Engineer: The target is a flavodoxin domain-containing protein from Lactococcus lactis, possibly just one domain of it. Its sequence is: MRTLIAYAGKTGNTAKCARKLAIHLNQVTLVDLNAEVVNPKDFDAVIVASPVYSHKFERSVGSFLKKYQEILQTKPFAAFVTMVEYDSFTKVIKKEIAEPLRKKAVAIANFGGEVNNSTPFN

The starting binder is a nanobody, numbered sequentially along its chain rather than by an antibody scheme: EVQLVESGGGLVQAGGSLRLSCAASGSLSSAAAMGWYRQAPGKQRVVVASIIGRALINYSNSVKGRFTISRDNAKNTVYLQMNSLKPEDTAVYYCWLLGFSDAEYWGQGTQVTVSS

Folding the sequences together gives this model.
């Protein structure tokens, strides 16, 4: 099973978390969306990872989700964010991930903060 | 803090089945990913099966179709159902859990020995 991990940022906490996830998977492709173009159609499962600044996903991740939301709904999908504003988590997720994809997601979670940021959206 | 305890290993004949269990002291819903590795004698520890969230499951090619990973959040337990076992499946099997904020946790390992 070929898994895509699509993330934003060459350095920083999001890239670090994406690389840690990748270590634990077979047949994984890790892509920085700020550096490369990728079509999720070529993969069996998709994971996205993004920092959240000013209540938004990094632009390349947001654009990827909008462009491919129909394809992503046909596949196992997970989203991870790194953010410190815990109270904003649900609001940001509802804004940045369309409801059909959000409902299908097998995980939506915050890597970034302490304490309560580990609660999965689903 | 999470502690992982594996059970269910043992000696089995080729073609047999075993079910490994991994009990977690914390909630499994707080894990970003979890799964099983194995280490055969003289070899590196390699991933066997991984589960992300509820159902994003990834298997190594050598076990696909024979092994099934699952989780039971009510029991804080992750399982590996191993069917059609082969001698090359002989290894120490380790449960692992990736929490949020970089925390990784590993079990002590459980021996699986498959005789021909």
């Amino acid at each position: 099973m070929r898994t895509l991990i699509a993330y934003a940022g060459k350095t920083g906490n999001t890239a670090k978390c994406a690389r840690k996830l990748a270590i634990h998977l077979n047949q994984v492709t890790l892509v920085d969306l700020n550096a490369e173009v990728v079509n999720p159609k070529d993969f069996d499962a998709v994971i996205v990872a993004s920092p959240v600044y000013s209540h938004k996903f990094e632009r390349s991740v947001g654009s990827f989700l909008k462009k491919y939301q129909e394809i992503l709904q046909t596949k196992p999908f997970a989203a991870f964010v790194t953010m410190v504003e815990y109270d904003s988590f649900t609001k940001v997720i509802k804004k940045e991930i369309a409801e059909p994809l959000r409902k299908k997601a097998v995980a939506i979670a915050n890597f970034g903060g302490e304490v309560n940021n580990s609660t999965p959206f689903n | 803090e999470v502690q992982l305890v594996e059970s269910g290993g043992g000696l089995v004949q080729a073609g047999g089945s075993l079910r490994l269990s991994c009990a977690a002291s914390g909630s499994l819903s707080s894990a970003a990913a979890m799964g099983w590795y194995r280490q055969a004698p003289g070899k590196q520890r390699v991933v066997v099966a991984s589960i992300i969230g509820r159902a994003l499951i990834n298997y190594s090619n050598s076990v696909k179709g024979r092994f099934t990973i699952s989780r039971d959040n009510a029991k804080n337990t992750v399982y590996l159902q191993m069917n059609s076992l082969k001698p090359e499946d002989t290894a120490v099997y380790y449960c692992w859990l990736l929490g949020f904020s970089d925390a990784e946790y590993w079990g002590q390992g459980t021996q699986v020995t498959v005789s021909s």

Where does it sit?

Analyst: It lies across a target helix bearing Lys16, Lys20 and His24, strands bearing Ile47, Phe80 and Phe111, and nearby loops. All structures and outcomes here are model predictions, untested by experiment. Each step is compared with the template, the best design so far.

Engineer: How does tryptophan in place of the binder's Asn58, in CDR2, compare with the template?

Analyst: It falls short in predicted affinity. Asn58 rests against the target's Leu25 and Asn26 and hydrogen-bonds to the Asn26 backbone. Tryptophan reaches further, to Met1, Thr3 and Ile47, and bonds to Thr3, but the Asn26 bond goes and the binder's Leu56 leaves Ala45. The added bulk apparently does not repay those losses.

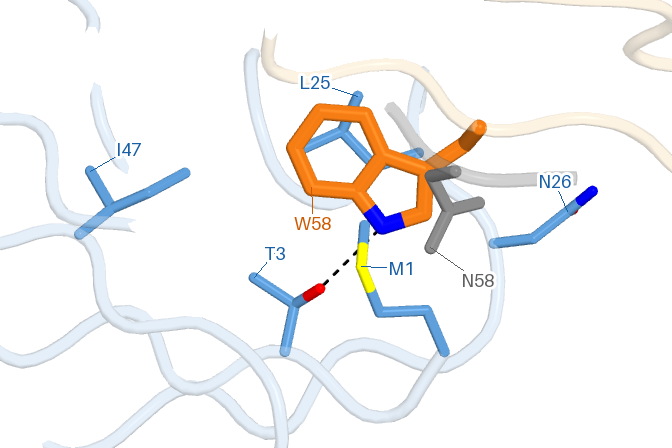
Tryptophan in place of Asn58 near the target's Thr3, Leu25 and Asn26, with the old side chain gray, the new one orange and target residues blue. Dashes in these pictures mark polar contacts in a single prediction; the discussion ignores those that don't recur across predictions.

Engineer: Is the interaction likely to be reinforced by lysine in place of Phe100, in CDR3?

Analyst: No, likely undermined. Phenylalanine covers the target's Phe80, Ala109, Phe111 and Ser118, whereas lysine finds no lasting partner. The binder's Arg54 also loses its bond to the Ala105 backbone. This mostly nonpolar patch probably offers a charge little compensation for leaving water.

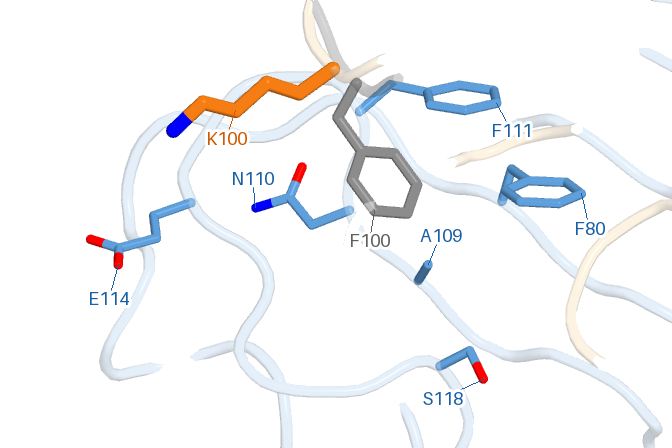
Lysine in place of Phe100, with the target's Phe80, Ala109 and Phe111.

Engineer: What is the impact of phenylalanine in place of Ile52, in CDR2?

Analyst: Predicted binding strength decreases sharply. Isoleucine nestles against the target's Leu25 and Phe80. The ring keeps Leu25 and adds Leu21, Ile47, Ala78 and Ala107, but gives up Phe80. Although some new contacts form elsewhere, the binder's Leu56, Asn58 and Phe100 each lose a partner, suggesting that the ring disturbs the surrounding fit.

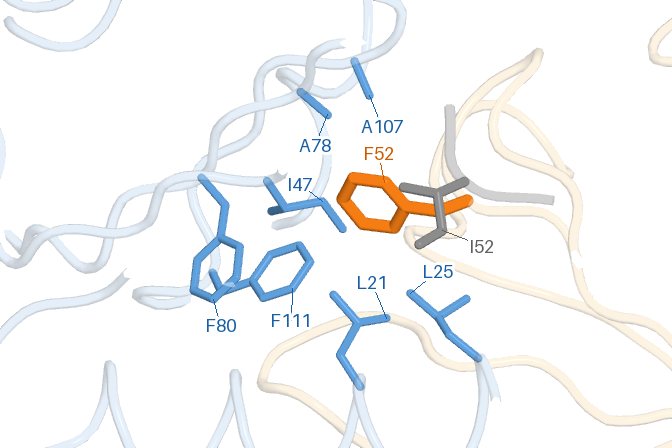
Phenylalanine in place of Ile52, among the target's Leu21, Leu25, Ile47 and Phe80.

Engineer: What is the expected outcome of leucine in place of Arg54, also in CDR2?

Analyst: Probably diminished binding. Arginine hydrogen-bonds to the target's Ala105 backbone, lies against Val106 and pairs with it backbone to backbone. Leucine only grazes Val106. Even the backbone pairing goes, so the arginine side chain may help hold the loop in position.

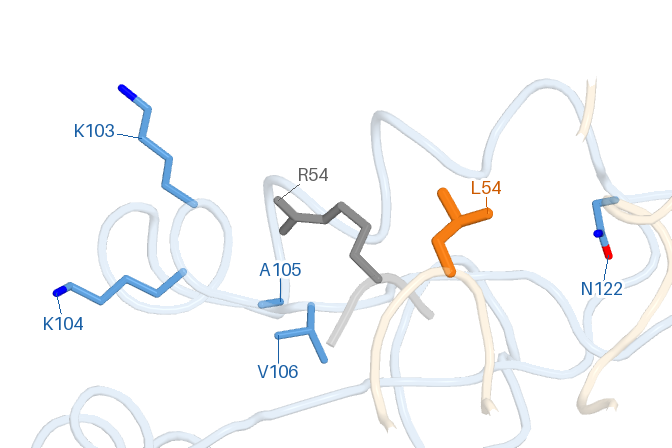
Leucine in place of Arg54, beside the target's Ala105 and Val106.

Engineer: With glycine in place of Leu56, in CDR2, would the binder hold on more firmly?

Analyst: No, far less firmly, the predictions say. Leucine sits among the target's Ala45, Ile47, Pro76 and Val106, and with glycine no reliable binding arrangement emerges. Removing the side chain presumably vacates a hydrophobic anchor point and loosens the loop.

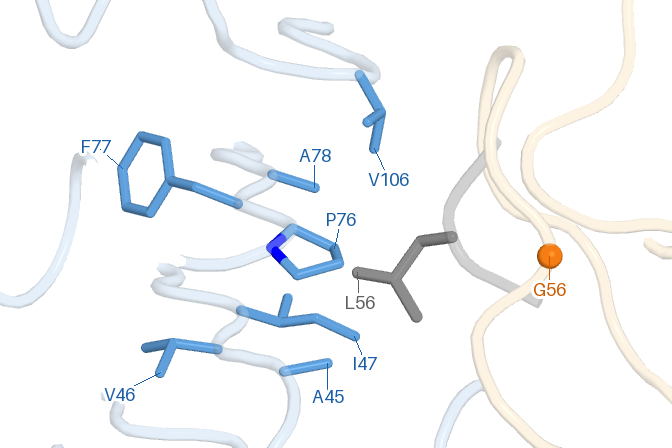
Glycine in place of Leu56, with the target's Ala45, Ile47, Pro76 and Val106.

Engineer: How does arginine in place of Trp96, at the base of CDR3, compare?

Analyst: It falls far short of the template in predicted affinity. Tryptophan lies against the target's His24, while arginine makes no persistent contact and the binder shifts. The binder's Leu98 picks up His24 and Tyr59 bonds to Asn26, but Leu56, Asn58 and Phe100 lose contacts. The broad ring seems to help seat the whole binder.

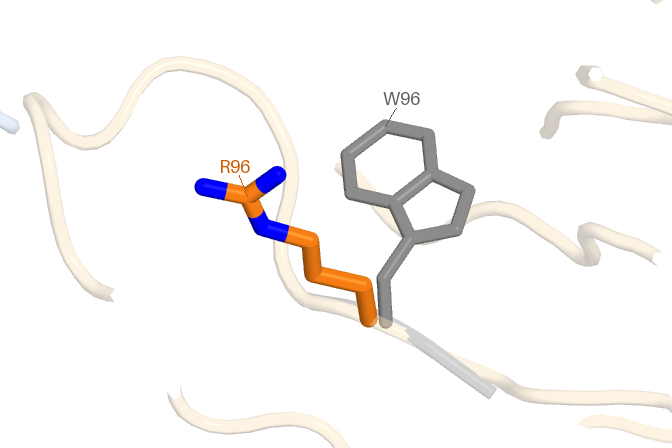
Arginine in place of Trp96, with the old binder laid onto the new pose and no target residue close enough to draw.

Engineer: Do lysine in place of Gly53 and arginine in place of Leu56, together in CDR2, reinforce the interaction?

Analyst: No, it is likely undermined severely. Gly53 only brushes the target's Val106 and Ala107, Leu56 fills its nonpolar niche, and the variant has no dependable placement. Long, charged side chains plausibly suit this surface poorly, though neither mutation can be blamed alone.

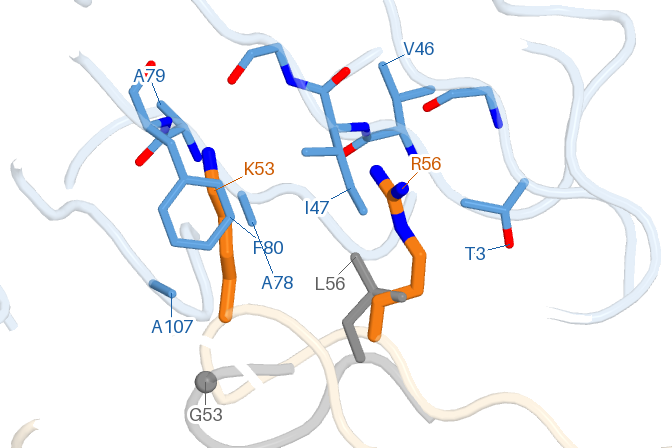
Lysine in place of Gly53 and arginine in place of Leu56, laid onto the earlier design's pose near the target's Ile47, Ala78 and Phe80.

Engineer: What is the impact of phenylalanine in place of Ser50, in CDR2, with isoleucine in place of Glu104, in CDR3?

Analyst: Predicted binding strength drops steeply. Both original residues hydrogen-bond to the target's His24, serine through the histidine's backbone, and the variant settles into no convincing position. Neither new side chain can make such bonds, which may be the cause, but their effects cannot be separated.

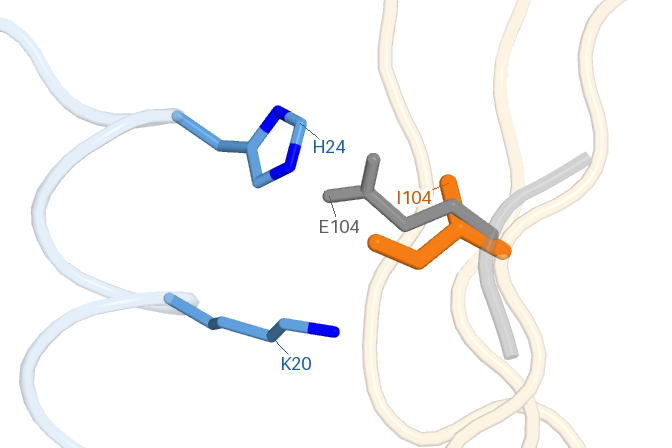
Isoleucine in place of Glu104, laid onto the earlier design's pose beside the target's Lys20 and His24.

Engineer: What should we expect from glutamine in place of Arg54?

Analyst: Probably diminished binding. Like leucine, it loses the bonds to the target's Ala105 and Val106 and hardly reaches Val106. The binder's Leu56 also slips off Pro76. Polarity alone appears insufficient, so arginine's reach or charge may matter.

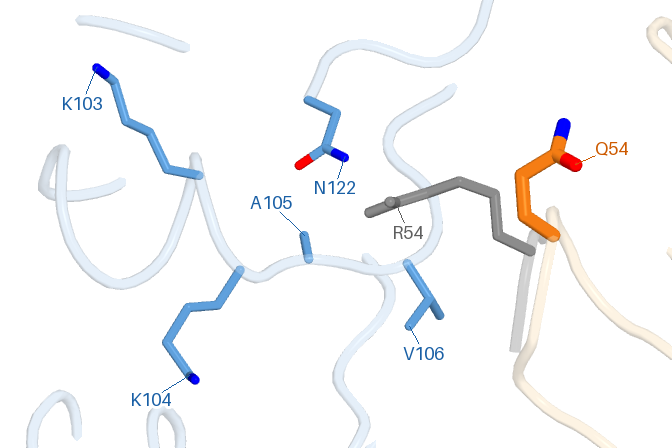
Glutamine in place of Arg54, beside the target's Ala105 and Val106.

Engineer: Would leucine in place of Phe100 give a firmer hold?

Analyst: Yes, a firmer one is predicted, and this becomes the template. Leucine keeps the target's Ala109 and Phe111 while letting go of Phe80 and Ser118. Those losses do not explain the gain, but unlike lysine it stays hydrophobic, and it may fit more easily than the ring.

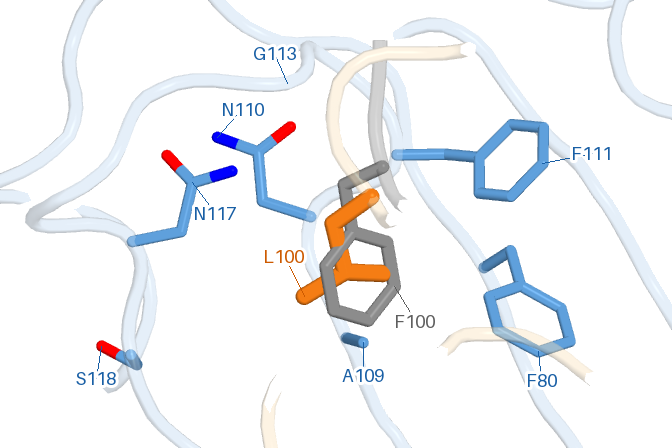
Leucine in place of Phe100, with the target's Phe80, Ala109 and Phe111.

Engineer: How does glutamate in place of Gly99, in CDR3, compare with that template?

Analyst: It outperforms it in the predictions and is carried forward. Both residues merely skim the target's Phe111, so the effect looks indirect. The binder's Leu100 gains Phe80 and a backbone-to-backbone bond with Gly112, and Ile52 gains Ile47, although Leu98 leaves Leu21. Replacing a flexible glycine may favor a better-fitting loop shape.

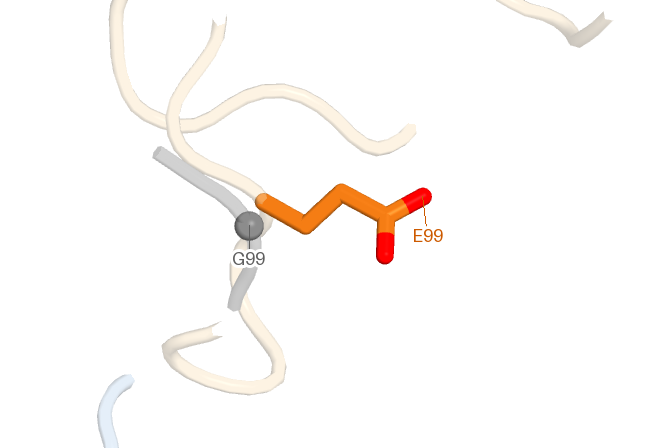
Glutamate in place of Gly99, with no target residue close enough to draw.

Engineer: Is alanine in place of Ile52 likely to reinforce the interaction?

Analyst: No, likely to undermine it greatly. Isoleucine now engages the target's Leu25, Ile47 and Phe80, while alanine scarcely meets the surface. The binder's Leu56 loses Pro76 and Asn58 loses Leu25, despite a new bond from Asn61 to the target's Gln27. Taken with phenylalanine, this suggests a pocket selective for size and shape.

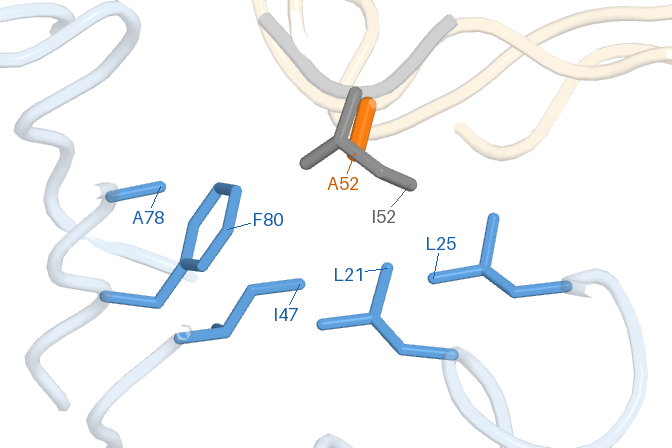
Alanine in place of Ile52, with the target's Leu25, Ile47 and Phe80.

Engineer: What is the impact of aspartate in place of Glu104?

Analyst: Computed binding strength decreases. Aspartate retains glutamate's hydrogen bond to the target's His24 and adds a salt bridge with Lys20, so the contacts do not account for the decline. The shorter side chain may reach its partners with poorer geometry.

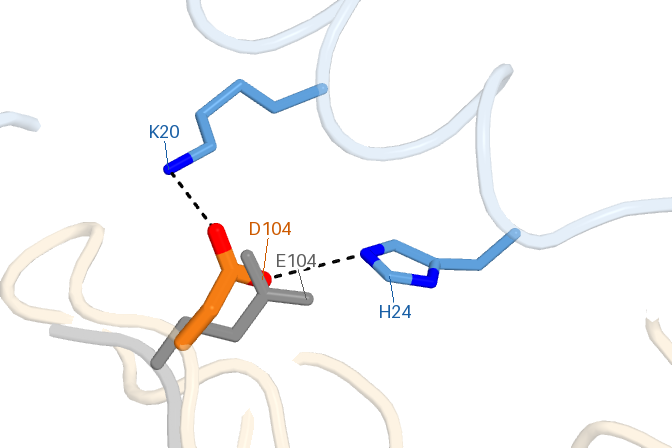
Aspartate in place of Glu104, beside the target's Lys20 and His24.

Engineer: What is the expected outcome of methionine in place of Ala55, in CDR2?

Analyst: Probably diminished binding. Alanine is only marginally in contact with the target's Val106 in this template, and methionine presses against it. No lost contact explains the result, though restraining a long, flexible side chain may cost more than it returns.

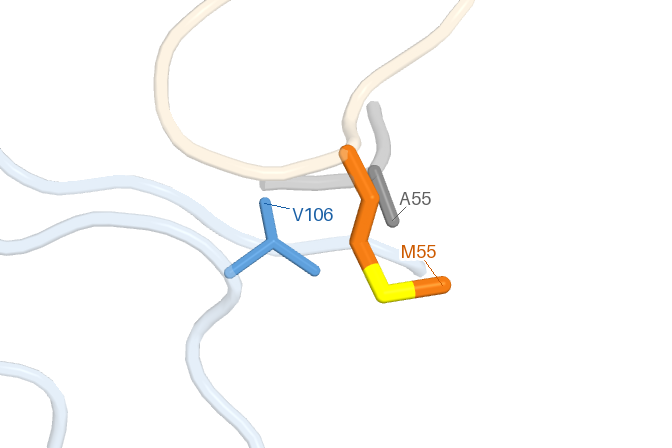
Methionine in place of Ala55, beside the target's Val106.

Engineer: With serine in place of Ile57, in CDR2, and phenylalanine in place of Asp102, in CDR3, would the binder hold more firmly?

Analyst: Yes, more firmly by prediction, and both mutations enter the template. Position 57 only brushes the target's Met1 either way. Asp102 has a salt bridge and a backbone bond to Lys20, whereas phenylalanine spreads across Asn13, Lys16, Cys17, Lys20, Phe111 and Gly112. The binder's Glu104 takes over the Lys20 salt bridge. Lysine's hydrocarbon stem can support a ring, so the new packing plausibly helps, but neither mutation is assessed alone.

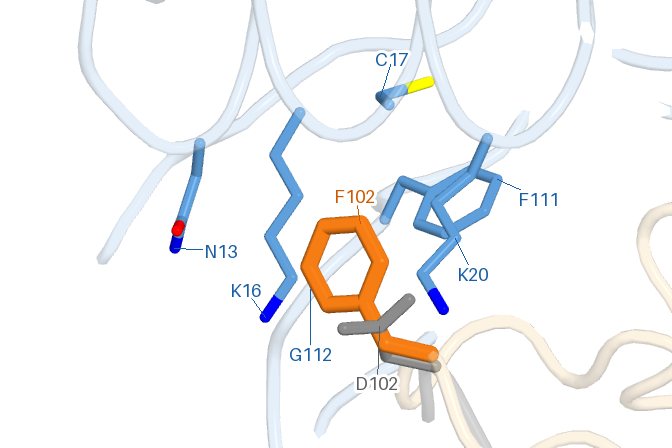
Phenylalanine in place of Asp102, among the target's Asn13, Lys16, Cys17, Lys20 and Phe111.

Engineer: How does serine in place of Leu100 compare?

Analyst: Its predicted affinity falls well short of the template's. Serine keeps the target's Phe111 but loses Phe80, Ala109 and the Gly112 bond. The binder's Phe102 gains a backbone bond to Lys20 but leaves Asn13, and Glu104 loses its salt bridge. Serine is probably too small and polar for this patch.

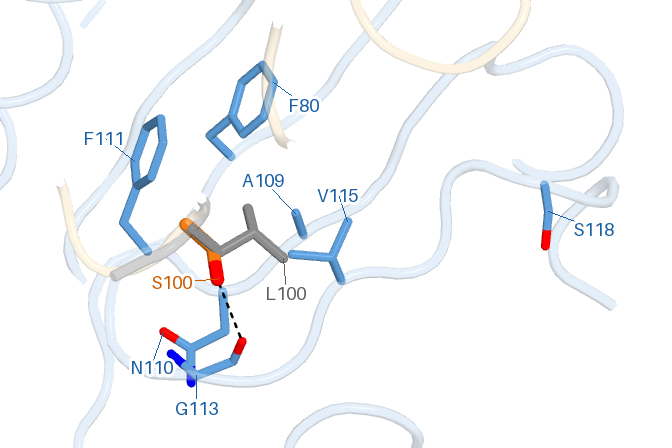
Serine in place of Leu100, with the target's Phe80, Ala109 and Phe111.

Engineer: Do threonine in place of Ile52 and isoleucine in place of Phe102 reinforce the interaction?

Analyst: No, they likely weaken it considerably. Threonine keeps the target's Phe80 but loses Leu25 and Ile47, and isoleucine retains only Lys16 and Cys17. The binder's Leu98 now meets Leu21 and Glu104 rests on Lys20, apparently without compensating. Both mutations shrink the packing, so their shares are unclear.

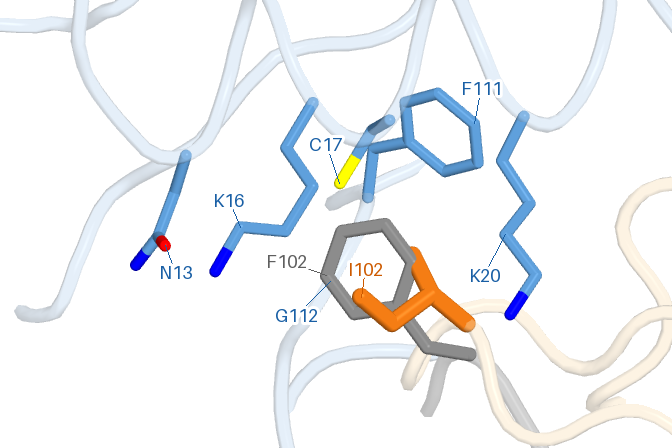
Isoleucine in place of Phe102, with the target's Lys16, Cys17, Lys20 and Phe111.

Engineer: Which design is best overall?

Analyst: The template with serine in place of Ile57, glutamate in place of Gly99, leucine in place of Phe100 and phenylalanine in place of Asp102. It is predicted to bind far better than the start, with a confidently modelled interface: EVQLVESGGGLVQAGGSLRLSCAASGSLSSAAAMGWYRQAPGKQRVVVASIIGRALSNYSNSVKGRFTISRDNAKNTVYLQMNSLKPEDTAVYYCWLLELSFAEYWGQGTQVTVSS

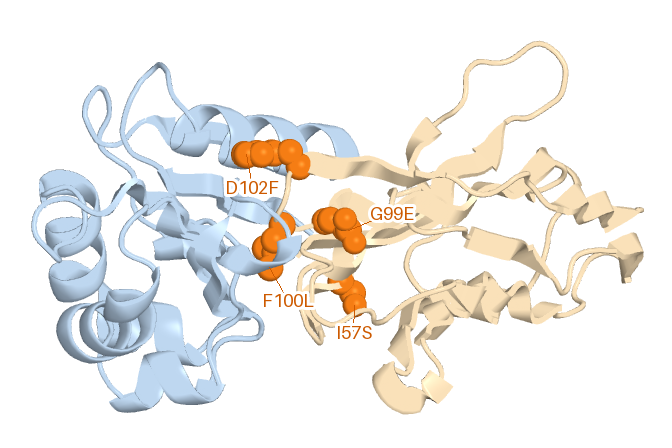
The whole final complex, target pale blue and binder pale orange, with side chains that differ from the start as orange spheres.

Engineer: What does this target want from a binder?

Analyst: The predictions favor well-fitted hydrophobic side chains: Ile52 against the target's Leu25, Ile47 and Phe80, Leu56 in the niche by Pro76 and Val106, and Leu100 on Phe80, Ala109 and Phe111. They favor Trp96 against the target's His24, with the binder's Tyr37, Ser50 and Glu104 supplying hydrogen bonds around it, and Arg54 and Asn58 bonding to the target's backbone. In CDR3, Glu99 appears to help indirectly, and Phe102 on the Lys16 to Lys20 stretch is favored, at least alongside Ser57.

They disfavor charged or tiny residues at binder positions 56 and 100, a larger or smaller side chain at 52, extra bulk at 55 or 58, replacing Arg54 or Trp96, and shortening Glu104. Added contacts alone are a poor guide, especially when neighboring residues lose theirs.